# Fitting a minibinder to a leucine-rich patch on a ChlI-like domain

An exposed patch of leucines ringed by charges poses a double problem: a binder has to cover the greasy surface while keeping the polar groups around it solvated or paired. The target here, a bacterial magnesium chelatase ChlI-like catalytic domain-containing protein, presented such a site.

Target sequence: MILIGPPGAGKTMLARRLPSILPPLSLLEALETTKIHSVAGKLSVADALVTVRPFRSPHHTISDVALVGGGTNPQPGEISLAHNGVLFLDELPEFKRSVLEVMRQPLEERRISISRAKFTVDYPSSFMLVASMNP

Starting minibinder, 77 residues: SFSKREARRRLERLMNKVRRGERLSRGDKREILRIFESSPQLPQSARIAIRMHDRGEINNAEFVRALEIILEMLEAM

On the target, a helix carried L27, L28 and L31 alongside E32, T34, K35 and S38, and the following loop carried V45, D47, A48 and L49. The binder laid helix 4 against that helix, while helix 3 and the loop before it reached the target's loop.

All structures and shifts in binding described here came from computation, not experiment. A script chose the mutations, and each variant was compared with the template, the best design up to that point.

## I48M + I70E

Binder I48, on helix 3, grazed target L27 and L49, while I70, on helix 4, rested on target L31. Per the model, binding moved downward relative to the template. No reliable pose emerged. A carboxylate beside leucine was a plausible cost, but the two mutations could not be separated.

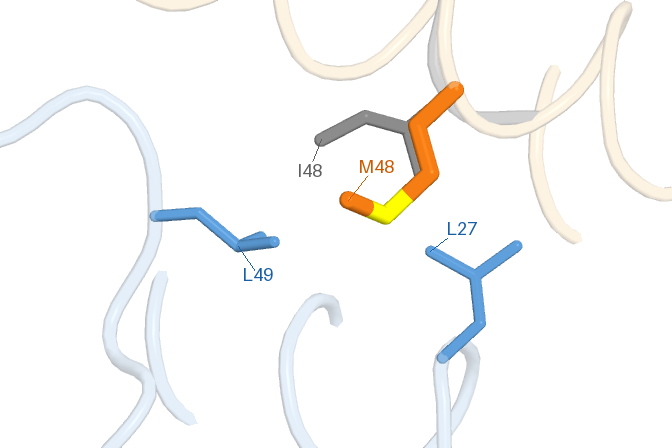
I48M overlaid on the template's pose near target L27 and L49, with the old side chain gray, the new one orange and target residues blue. In every panel, a dashed line is a polar contact in that particular model; only those that persist from model to model count as bonds in the text.

## I58W

I58, in a binder loop, lightly touched target L27. The bottom line on I58W was poorer predicted binding. The complex could not be modelled with confidence; perhaps the bulky indole needed more room than this corner offered.

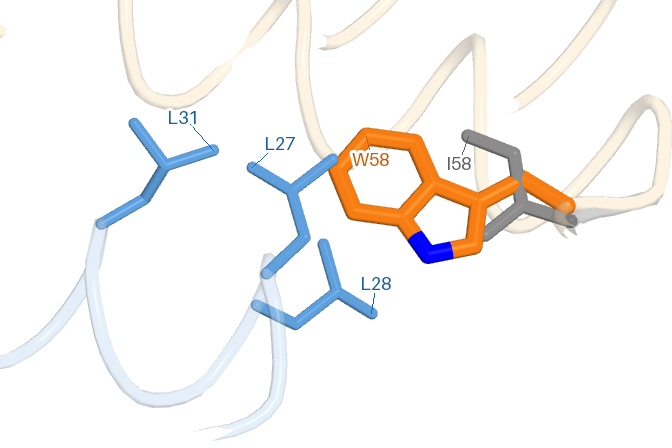
I58W laid onto the template's pose, with target L27, L28 and L31.

## E62K + M73E

On binder helix 4, E62 lay against target L28, and M73 against target T34 and K35. The pair was evaluated for its effect on binding, and the computed call was unfavorable. Glutamate might have paired with K35, but no trustworthy pose supported that, and either mutation could have been responsible.

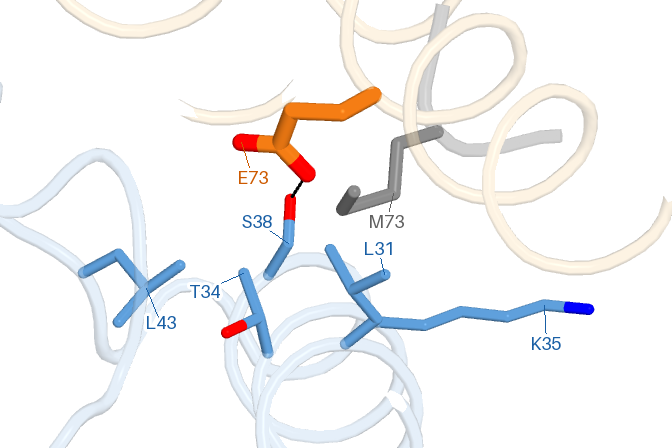
M73E beside target L31, T34, K35 and S38.

## I69E

Binder I69 packed against target L31, in the middle of the site. Modelled binding after I69E moved sharply downward. The pose became uncertain, and the likely reason was desolvation: covering a leucine with glutamate takes water from a charge while giving up hydrophobic contact.

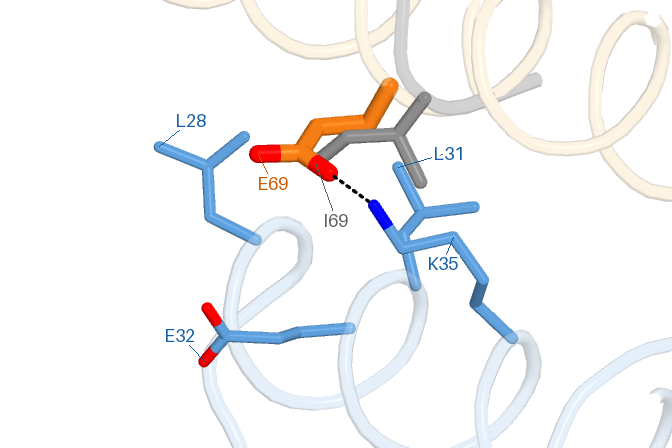
I69E with target L28, L31, E32 and K35.

## I70T

Binder I70 also leaned on target L31. For I70T, the prediction came down to poorer binding, with no dependable pose. Threonine keeps isoleucine's branching but is shorter and polar, which suggested that shape near the backbone was not enough without the hydrocarbon bulk.

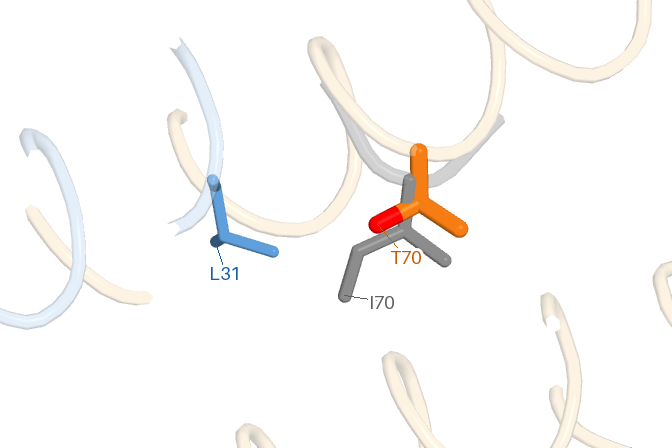
I70T next to target L31.

## R65L + M73I

Binder R65 lay along target L28, and M73 covered target T34 and K35. On evaluation, the predicted effect on binding was unfavorable. The new contacts could not be placed. Both mutations traded long, flexible side chains for branched ones, so lost reach at either position might have mattered.

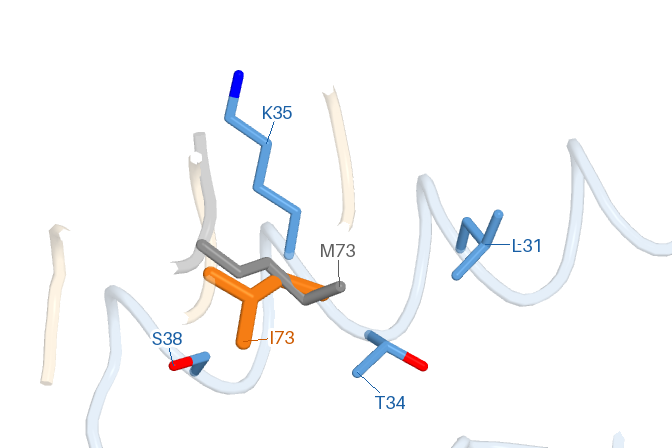
M73I with target L31, T34, K35 and S38.

## A66G + E72D

Binder A66 brushed target L27, L28 and L31, while E72 formed a salt bridge with target K35. The model put binding below the template's and gave no firm pose. Glycine tends to loosen helices, and aspartate shortens the reach toward lysine; either could have explained the loss.

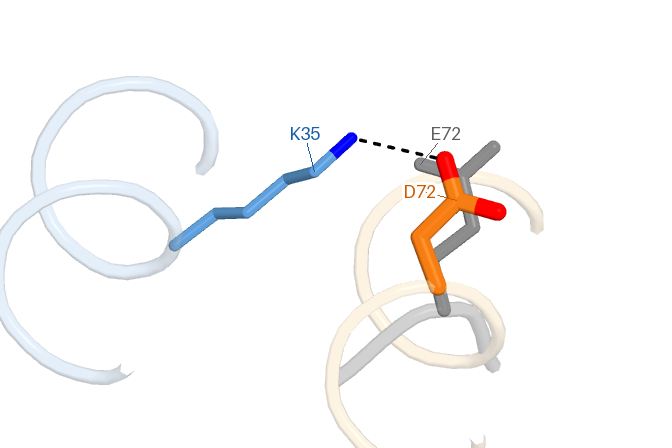
E72D beside target K35.

## M73D

This time binder M73, the partner of target T34 and K35, changed alone. The upshot was weaker predicted binding. Although the geometry was unresolved, the result suggested that a short acid could not replace methionine's packing on the nonpolar parts of threonine and lysine.

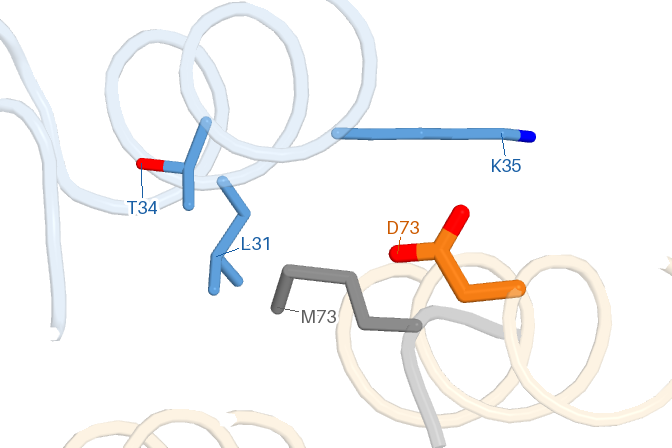
M73D with target L31, T34 and K35.

## A66L

Binder A66 made only glancing contact with target L27, L28 and L31. Leucine was evaluated in its place, and the computed call was strongly unfavorable. No convincing pose remained. Alanine probably sat where the helices approached closely, leaving too little space for a larger side chain, however hydrophobic.

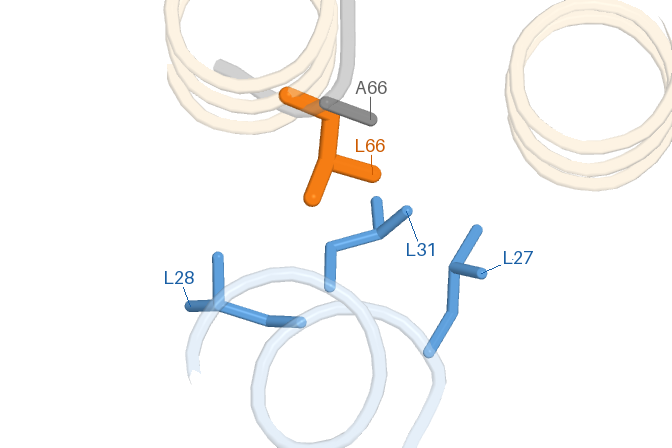
A66L facing target L27, L28 and L31.

## I69F

I69F put an aromatic ring where binder I69 met target L31. According to the model, binding fell steeply, and the binder's placement was unreliable. With glutamate also costly here, the position seemed to need both hydrophobicity and a compact aliphatic shape.

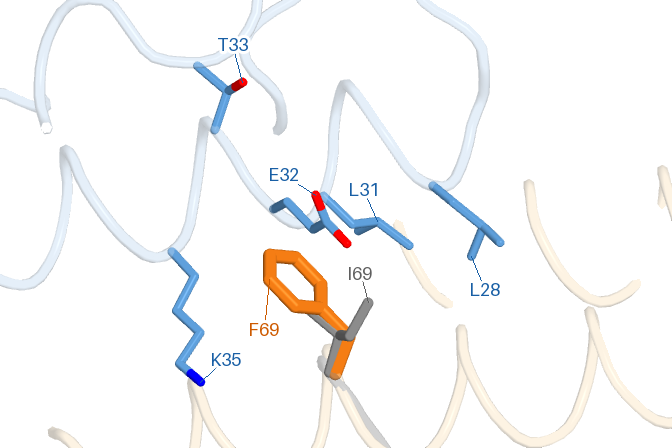
I69F superimposed on the template's pose, near target L28, L31, E32 and K35.

## A49Y

A49, on binder helix 3, just reached target L27. The bottom line on A49Y was much poorer predicted binding. Without a credible pose, crowding was only an inference, but tyrosine may have collided with the target or with the binder's own helices.

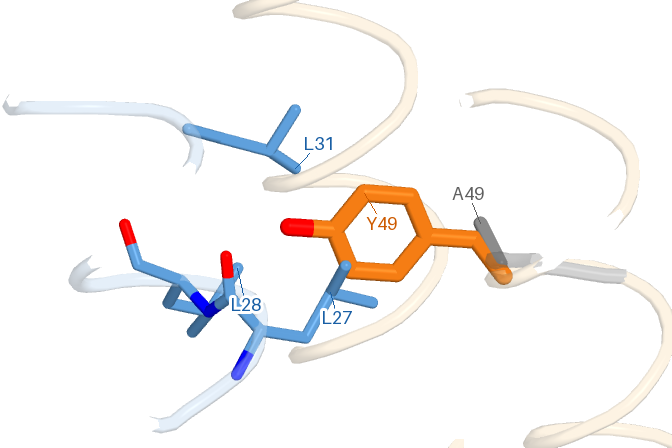
A49Y laid onto the template's pose, beside target L27, L28 and L31.

## E62Q + I70V

Binder E62 contacted target L28, and I70 contacted target L31. Assessed for binding, these two conservative mutations drew an unfavorable prediction and no settled pose. Shortening position 70 echoed I70T, though removing the charge at 62 could also have contributed.

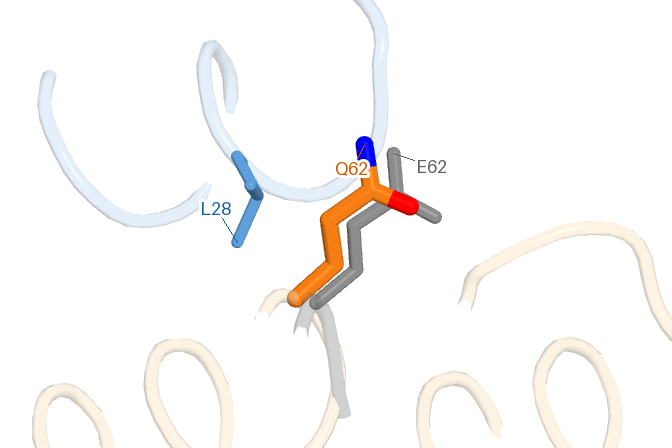
E62Q next to target L28.

## R65Y

Here binder R65, which rested on target L28, was replaced on its own. Binding moved downward in the model, leaving the contacts uncertain. Arginine may suit this edge because its flexible stem can cover leucine while its charge complements the nearby target E32.

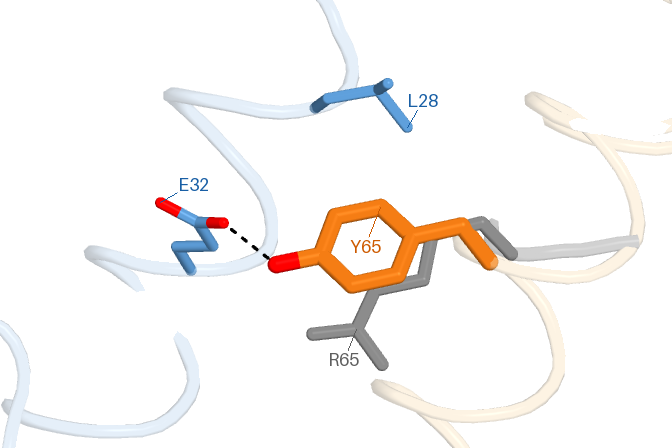
R65Y with target L28 and E32.

## I48R

Binder I48 had only a slight hold on target L27 and L49. The net result of I48R was improved predicted binding. R48 packed against both leucines, probably because its longer chain reached them while keeping the charged tip in water. This variant became the template.

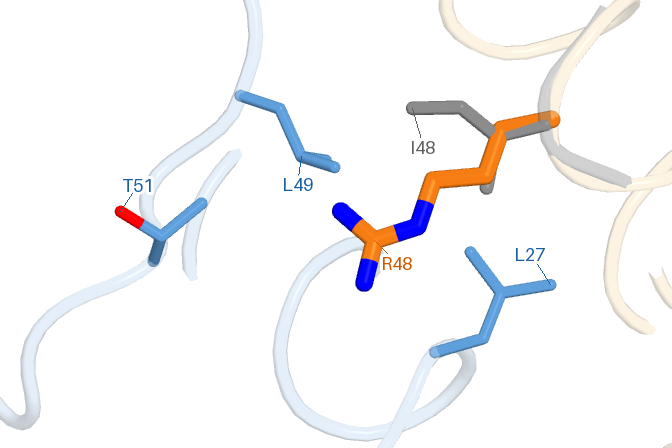
I48R near target L27, L49 and T51.

## Q41R on the R48 template

In this template, binder loop residue Q41 skimmed target A48. Q41R was evaluated, and the computed call on binding was neutral. R41 hydrogen-bonded to the backbone of target S44 and packed against V45, D47 and A48. The added contacts did not explain the flat result, and the mutation was not kept.

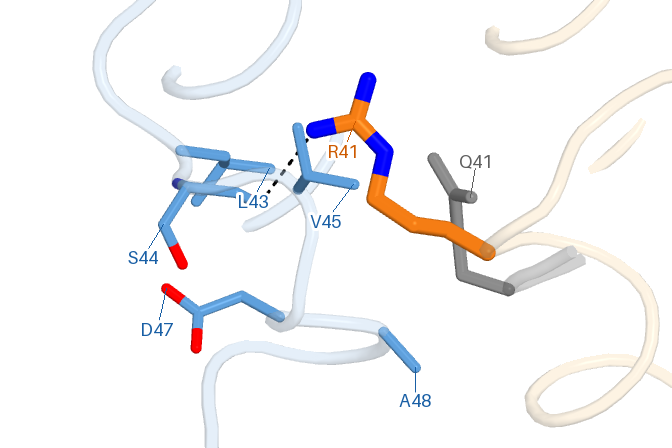
Q41R beside target S44, V45, D47 and A48.

## R48I + M52H

Binder R48 lay across target L27 and L49, and M52, also on helix 3, touched target L27. Per the model, binding after this pair moved upward, making it the new template.

The restored I48 again only grazed its leucines, while H52 kept contact with L27. Elsewhere, binder Q44 gained packing on target A48, binder S45 hydrogen-bonded to that residue's backbone, and binder I58 settled against target L27. Because this design differed from the start only by M52H, histidine accounted for the gain over the starting sequence, perhaps by subtly reseating helix 3.

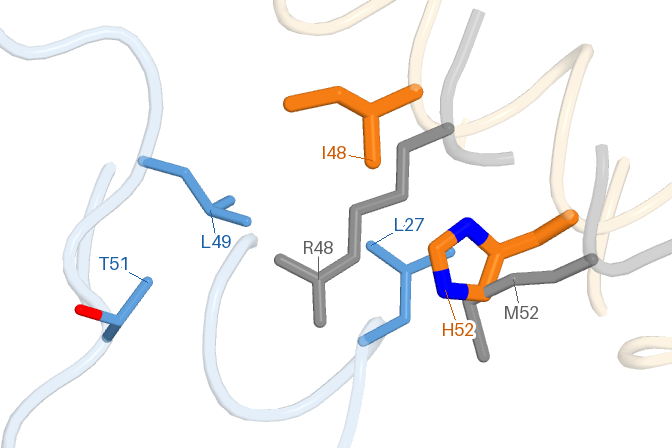
R48I + M52H with target L27, L49 and T51.

## Q41D

Binder Q41 now sat loosely against target S38, V45, D47 and A48. The verdict on Q41D was poorer predicted binding, so the template stood. D41 packed only against A48. Its shorter reach and likely repulsion from target D47 offered reasonable explanations.

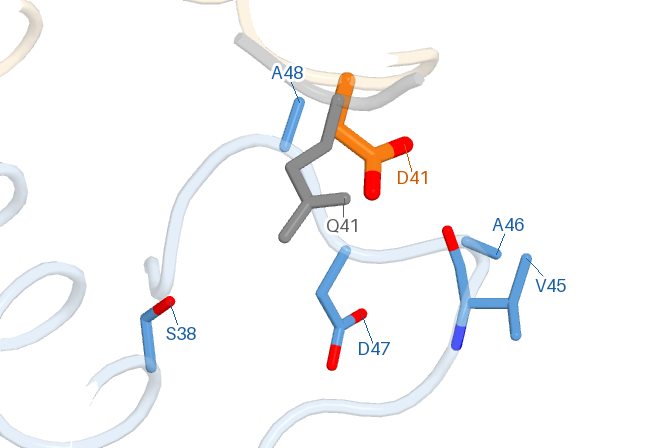
Q41D near target S38, V45, D47 and A48.

## Q41R on the H52 template

Binder Q41, still lightly touching target S38, V45, D47 and A48, was changed to arginine. The predicted effect on binding was favorable, and the mutation was carried forward. R41 hydrogen-bonded to target S38 and packed against D47 and A48, where its positive charge probably helped. The same mutation had been neutral with R48 and M52 present, so its value apparently depended on the surrounding design and the partner it could reach.

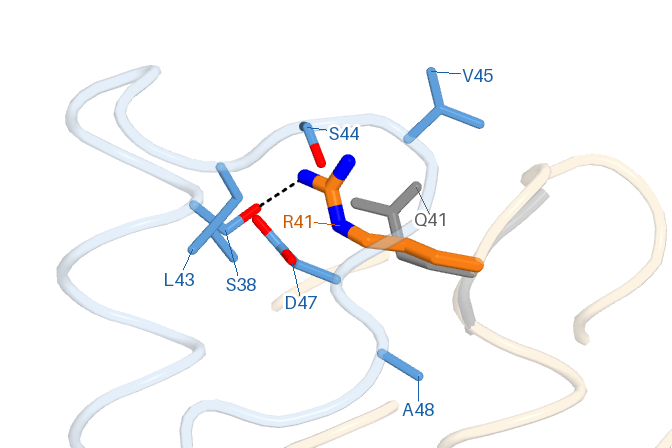
Q41R with target S38, V45, D47 and A48.

## Q44E

Q44, on binder helix 3, rested against target A48. Modelled binding after Q44E moved neither up nor down, and the template was retained. E44 kept that contact, while binder R41 traded packing on target A48 for V45. The similar shapes of glutamine and glutamate seemed to matter more here than charge.

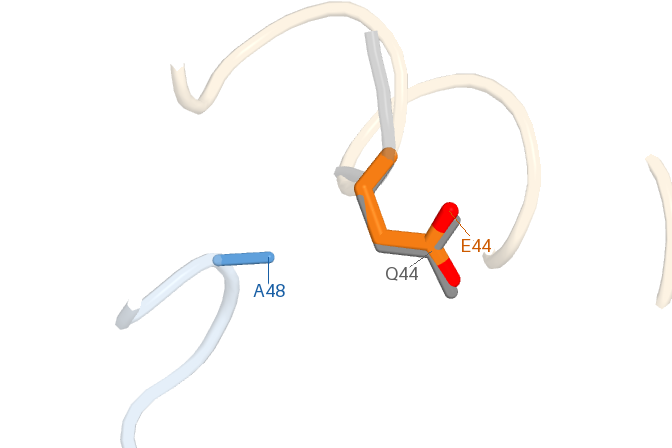
Q44E beside target A48.

## What this target wants from a binder

The best design was Q41R + M52H, with a confidently modelled interface and far better predicted binding than the start.

Final sequence: SFSKREARRRLERLMNKVRRGERLSRGDKREILRIFESSPRLPQSARIAIRHHDRGEINNAEFVRALEIILEMLEAM

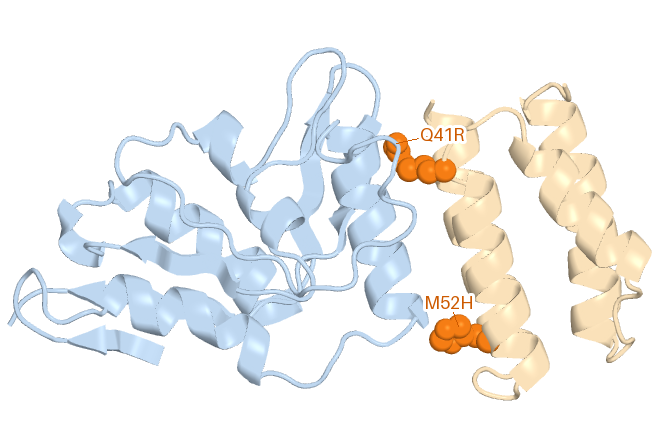
The final complex, with the target pale blue, the binder pale orange and the Q41R and M52H side chains as orange spheres.

At the center, the predictions favored aliphatic cover for target L31, supplied by binder I69 and I70. Position 69 was especially sensitive, accepting neither an acid nor an aromatic ring. Around that core they favored long side chains: binder M73 across target T34 and K35, and binder R65 on target L28. Binder E62 also met L28, and E72 kept its salt bridge with K35, though neither was mutated alone.

The predicted gains came at the edges. Histidine suited binder position 52, sharing target L27 with binder I58. In that background, arginine at 41 reached target S38 and lay beside D47. Binder P40, Q44, S45 and I48 completed the contact with the target's loop, with S45 bonding to the backbone of A48. Position 44 tolerated glutamate, and arginine at 48 helped alongside M52 but was never tested with H52.

The predictions argued against acids at binder positions 41, 69 and 73, a small polar residue at 70, and aromatics at 58 and 65. They also strongly favored keeping A49 and A66 small: light contact with the target did not necessarily mean room to grow.